The target is a YdhG-like domain-containing protein.

Target sequence: MEITSTHIDNYLSTLEPNRLEDILVLTNLLSKVTGRSPKLWGSSIIGYGNLFYKYSTNTSGHMPIIGLSSRKQAITLYLSYDVNQFDILSSLGKYTTGKGCLYIKKLDDVHLDILEKLLYQVYDHVLNLDFVKLVD

Starting binder: QRRRERIPSFPLLWHLPELAKEARAEGRLSPDEVDEFIDEFFKRFDGVDMDEDTRELFAEEVRRVLQ

The two are predicted to dock like this:
Amino acid sequence: MEITSTHIDNYLSTLEPNRLEDILVLTNLLSKVTGRSPKLWGSSIIGYGNLFYKYSTNTSGHMPIIGLSSRKQAITLYLSYDVNQFDILSSLGKYTTGKGCLYIKKLDDVHLDILEKLLYQVYDHVLNLDFVKLVD
Amino acid sequence: QRRRERIPSFPLLWHLPELAKEARAEGRLSPDEVDEFIDEFFKRFDGVDMDEDTRELFAEEVRRVLQ
């Protein structure tokens, strides 16, 4: 997956107003957590940071530290790790999880202060993975 | 399988579009085979239930880069 030259404003212009409002809050929150500006990865992922990953099989590439996308069924946070290991998740509110993903139908379903704490824990955890290296 | 258990599988999803591009360039992936290629990736590399939304997003990226 690669960072595109497309500005995130082009992606944001495709969003319905209520979803856009939530996504803009999250882009500001993720910039705060990561200290980075958002970039568009592929066609639909707003990513923060740039990690070079390299597996022992020599499979290598690039990934964001944290990703965000507006999907039909939910707002999706790509956290690249099993978030169920973080104890504060029980205090977040109404959400679902996939492997490495957190799904939120709308921001009013969660406590933003808890989400901020979770995102800081994820940020720190991903940067300490043995097979990644910061390249931004 | 045993190698995947020591290395987190989710970051490999970020590599899926590149795998598809390589397969196409080497003549191992025709347009009619893209859905099967994606299905095989998710079966072989995870062994764990992957939610439909994440699978759909990376499938969309595969189709985009193969155009």

Every structure and outcome here is predicted, and none comes from a measurement.

Problem: What happens when P11T replaces a proline early in the binder's first helix?

Solution: The modelled interaction gets stronger, and this candidate becomes the reference, the design on which further mutations are built and judged. Proline lies against target M63 and F131, whereas threonine keeps only F131. Backbone hydrogen bonds from binder L12 and H15 also disappear, so the contacts do not explain the gain. Relieving proline's backbone constraint may help.

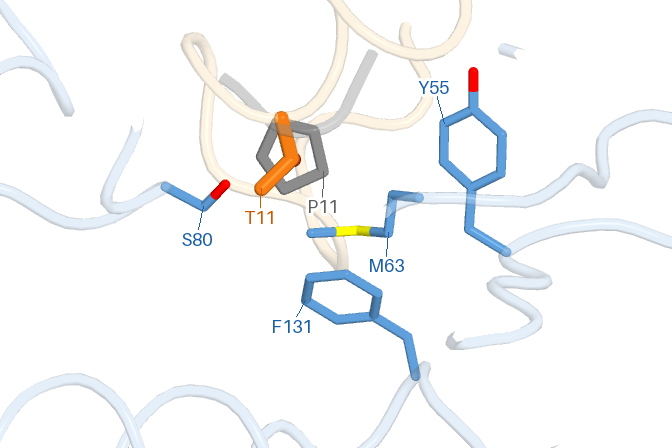
P11T is shown with the old side chain gray, the new one orange, and target Y55, M63, S80 and F131 blue. Dashes in these pictures mark polar contacts in a single prediction; the text goes by what most predictions agree on, which may be fewer bonds.

Problem: How does R6M/H15Q, in the opening loop and first helix, compare?

Solution: It ranks lower and is dropped. Neither residue at binder position 6 holds a steady contact. Glutamine 15 still rests on target Y53 and T59 but lacks histidine's hydrogen bond to Y53. That loss is a plausible cause, although neither mutation is tested alone.

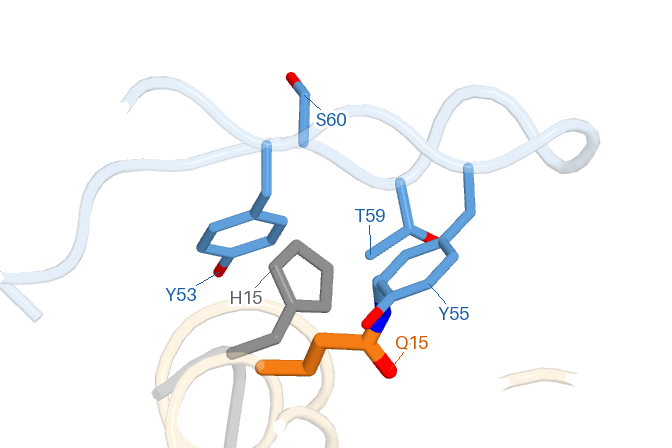
H15Q appears beside target Y53, Y55, T59 and S60.

Problem: Does removing a loop charge with D49V matter?

Solution: Predicted binding hardly changes, so the reference stands. Aspartate grazes target G98 and K99, and valine grazes T97 and G98. The position seems too peripheral for its charge to count.

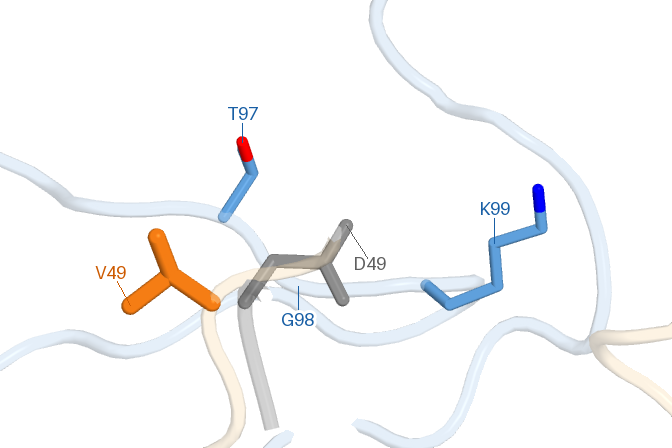
D49V is shown near target T97, G98 and K99.

Problem: What follows from D53L/R64K, toward opposite ends of the third helix?

Solution: The pair is predicted to diminish binding and is set aside. Binder D53 makes hydrogen bonds with target R71 and Q73. Leucine loses both and leans on target Q73 and Y103. Binder K64 gains a hydrogen bond to target S43, which arginine only brushes. The lost bonds may outweigh the new one, but either mutation could be responsible.

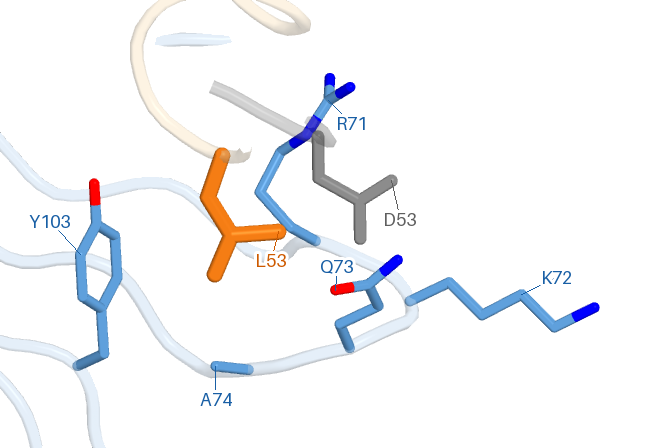
D53L sits among target R71, K72, Q73, A74 and Y103.

Problem: What does L12M, a hydrophobic exchange in the first helix, do?

Solution: The candidate ranks about level, and leucine stays. Methionine gives up leucine's contact with target Y55 without finding a steady replacement, suggesting that this contact contributes little.

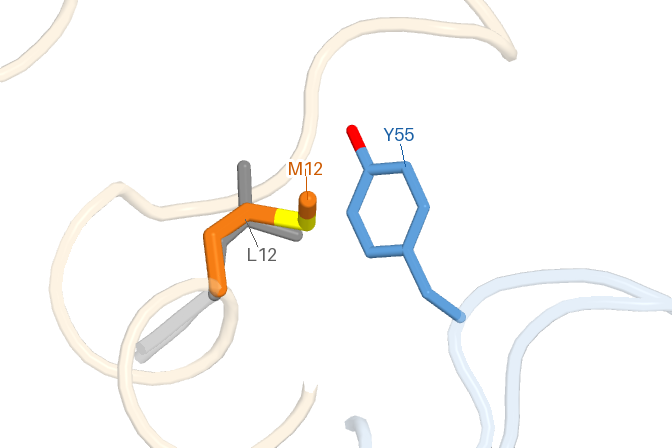
L12M is drawn with target Y55.

Problem: Suppose R6Y puts an aromatic ring in the opening loop?

Solution: The modelled interaction is much the same, so arginine remains. It has no lasting target partner, and tyrosine merely skims target Y81, probably burying too little surface to matter.

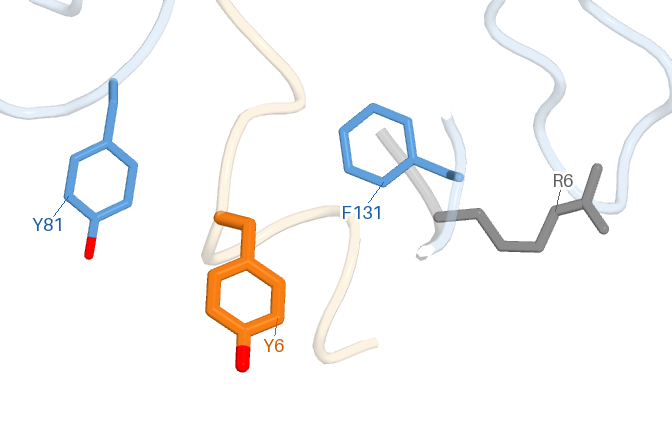
R6Y appears near target Y81 and F131, with the old binder laid onto the new pose.

Problem: How does the first helix take the smaller side chains of F10V/W14F?

Solution: This candidate is predicted to bind more tightly and becomes the reference. Valine 10 keeps target S80 and G100, leaves K99 and C101, and reaches Y78. Phenylalanine 14 preserves the backbone hydrogen bond with target M1 and the packing against M1, I45, M63, P64 and Y78, losing tryptophan's hydrogen bond to S80. Smaller hydrophobic groups may fit this largely nonpolar patch better, though the credit cannot be divided between them.

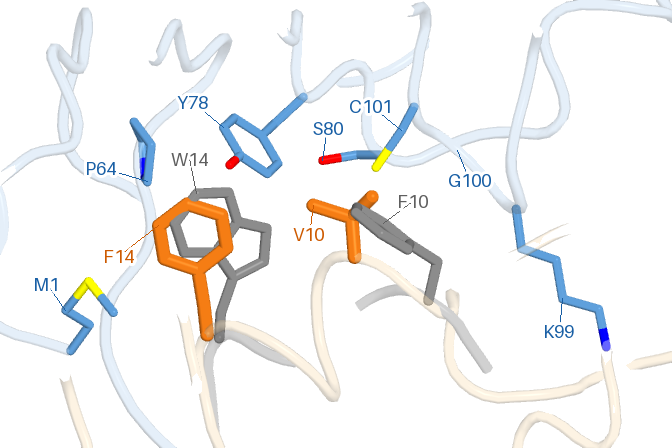
F10V/W14F is shown with target M1, P64, Y78, S80, K99, G100 and C101.

Problem: What if D53H/E61I replaces two acids in the third helix?

Solution: The modelled interaction gets far weaker, and both acids stay. Histidine 53 loses the hydrogen bond to the backbone of target Q73 and the contact with R71. Isoleucine 61 still touches target M1, but its side chain cannot reproduce glutamate's hydrogen bonds to S43. Losing polar attachments at both places probably contributes, in unknown shares.

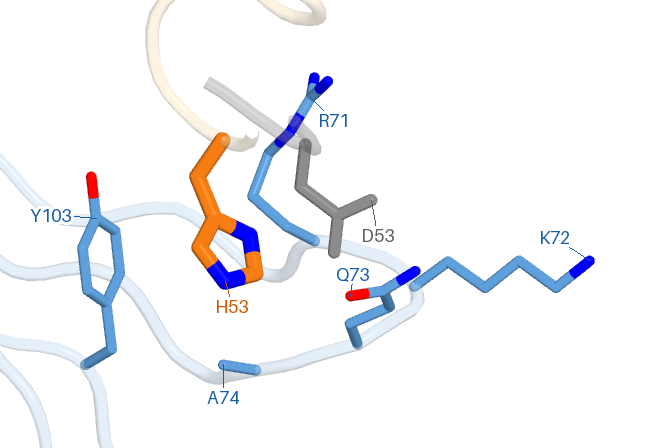
D53H is drawn beside target R71, K72, Q73, A74 and Y103.

Problem: What comes of introducing opposite charges into the first helix with V10D/F14K?

Solution: The candidate ranks far lower and is discarded. The prediction cannot place it reliably on the target, so its contacts are unknown. In the reference, both positions touch target Y78, and binder F14 nestles among nonpolar side chains. Charges there would presumably shed water with little compensation.

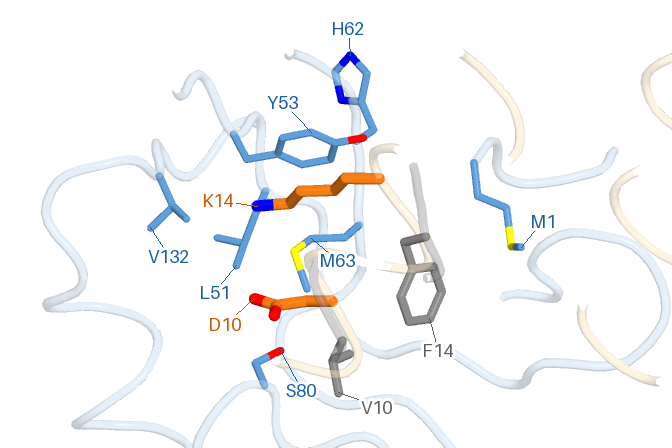
V10D/F14K is laid onto the earlier design's pose, near target residues including M1, Y53, M63 and S80.

Problem: Where does P8N, just before the first helix, leave the design?

Solution: It is predicted to boost binding and joins the reference. Proline simply rests against target Y55 and F131. Asparagine keeps F131, hydrogen-bonds through its backbone to Y55, and also bonds to the backbone of target S80. Binder E18 gains a hydrogen bond to the backbone of target M1. Unlike proline, asparagine can donate hydrogen bonds, which may explain the advantage.

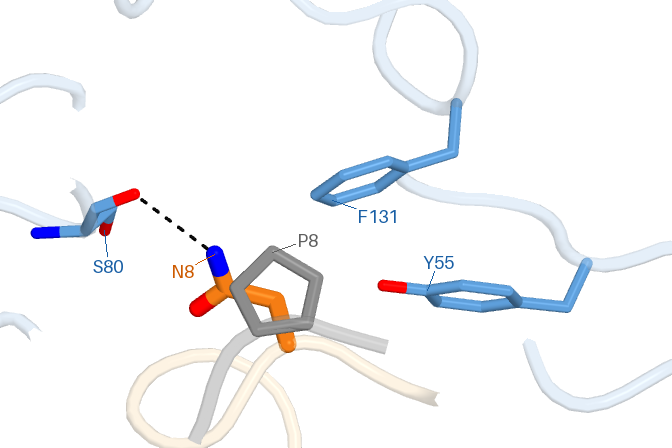
P8N appears with target Y55, S80 and F131.

Problem: Does A25R, further along the first helix, make a difference?

Solution: The ranking barely moves, and alanine is retained. Neither side chain engages the target steadily, so the added charge apparently has no partner there.

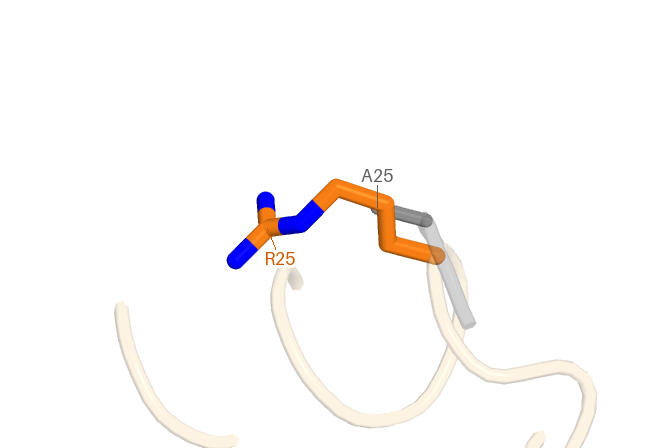
A25R is shown with no target residue close enough to draw.

Problem: What happens when E18D shortens an acid in the same helix?

Solution: Predicted binding holds steady, leaving the reference unchanged. Both acids hydrogen-bond to the backbone of target M1, and both sit near the negative charge of target E2. Shortening seems to preserve attraction and repulsion alike.

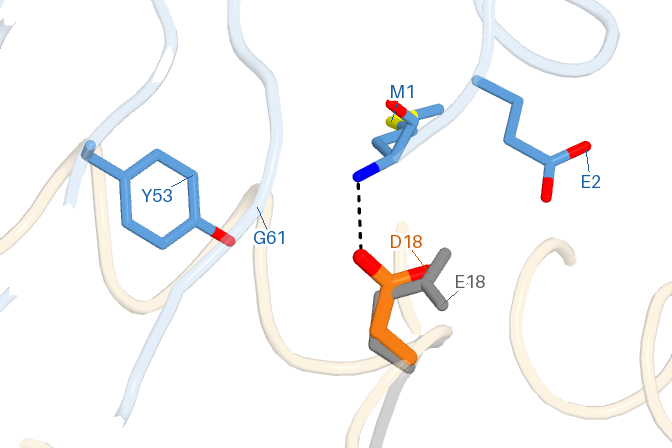
E18D is drawn near target M1, E2, Y53 and G61.

Problem: How does L57V fare in the middle of the third helix?

Solution: It ranks about the same and is not adopted. Valine meets target I45 and R71 just as leucine does, so a smaller hydrophobic side chain appears sufficient.

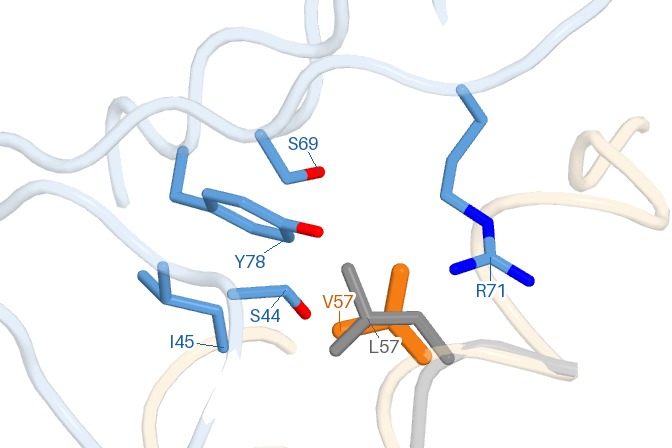
L57V sits beside target S44, I45, S69, R71 and Y78.

Problem: What is the effect of R64N, near the binder's C-terminus?

Solution: The candidate is predicted to bind more weakly, so arginine stays. It only brushes target G42 and S43, and asparagine brushes S43 alone. However, the salt bridge between binder E60 and target R71 disappears. Arginine may act indirectly, which would also fit the lower rank of the earlier pair containing R64K.

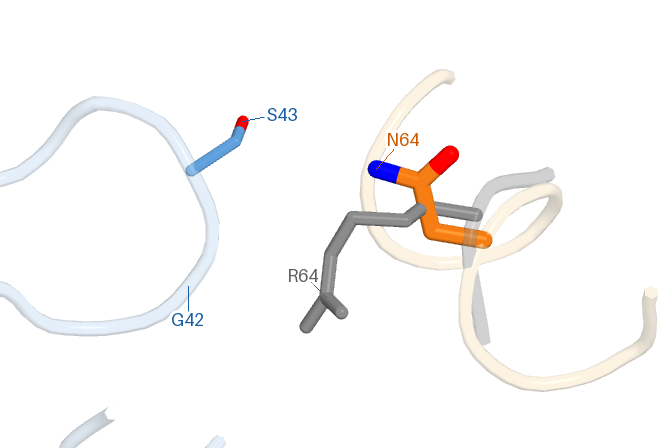
R64N is shown with target G42 and S43.

Problem: What about S9A/L57Q, in the first and third helices?

Solution: The modelled interaction gets weaker, and neither mutation is kept. Alanine 9 touches target K99 as serine does. Glutamine 57 retains target I45 and R71 and adds hydrogen bonds to S44, S69 and Y78, while binder K21 loses its salt bridge to target E2. The new bonds may not repay the cost of burying an amide where leucine and valine both serve, although S9A could also contribute.

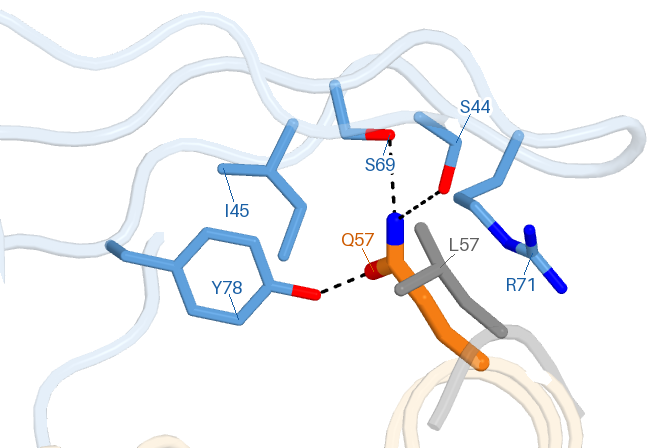
L57Q appears among target S44, I45, S69, R71 and Y78.

Problem: What does V48F do in the loop preceding the third helix?

Solution: Predicted binding is essentially unchanged, and valine remains. It lies against target K99, whereas phenylalanine finds no stable partner, so that contact seems dispensable.

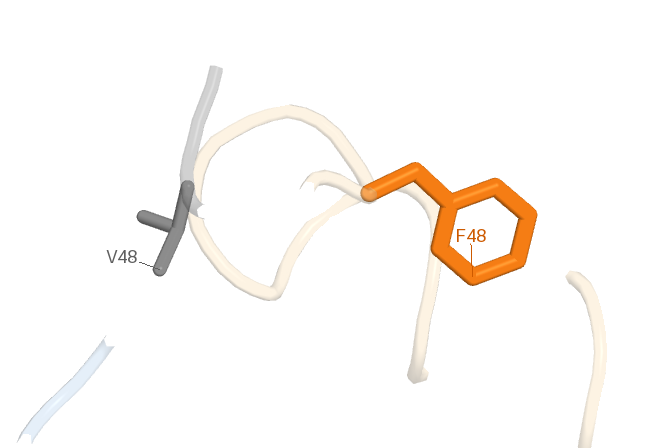
V48F is shown with the old binder laid onto the new pose and no target residue near enough to draw.

The best design carries P8N/F10V/P11T/W14F and ranks far higher than the start.

Final binder: QRRRERINSVTLLFHLPELAKEARAEGRLSPDEVDEFIDEFFKRFDGVDMDEDTRELFAEEVRRVLQ

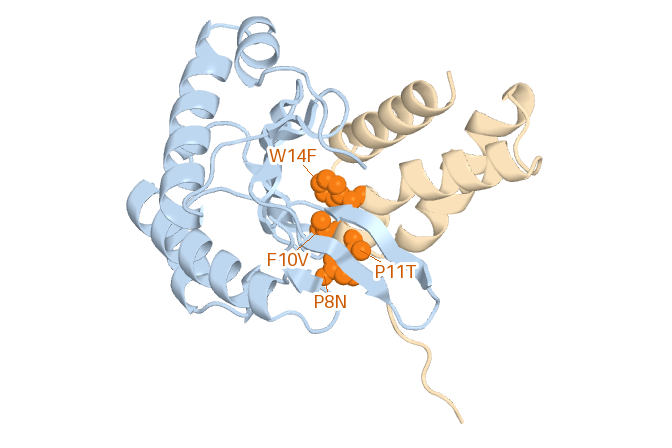
The whole final complex shows the target in pale blue, the binder in pale orange, and the side chains changed from the start as orange spheres.

For this target, the predictions favor a hydrophobic center of moderate bulk. Binder F14 fills the patch formed by target M1, I45, M63, P64 and Y78, supported by binder V10, F58 and either leucine or valine at 57. Asparagine at 8 and threonine at 11 are preferred to proline, with T11 finally resting on target Y53 and M63.

Around that center, the favored design pairs polar side chains with specific partners: binder N8 with target Y55 and S80, binder H15 with target Y53, binder D53 with target Q73, and binder E61 with target S43. Salt bridges join binder K21 and E60 to target E2 and R71, respectively, and binder R64 is worth keeping despite its faint contact.

The predictions argue against charges at 10 and 14, glutamine at 15 or 57, and replacing the acids at 53 and 61, though each warning rests on paired mutations. The single mutations tried at binder positions 6, 12, 18, 25, 48 and 49 make little predicted difference.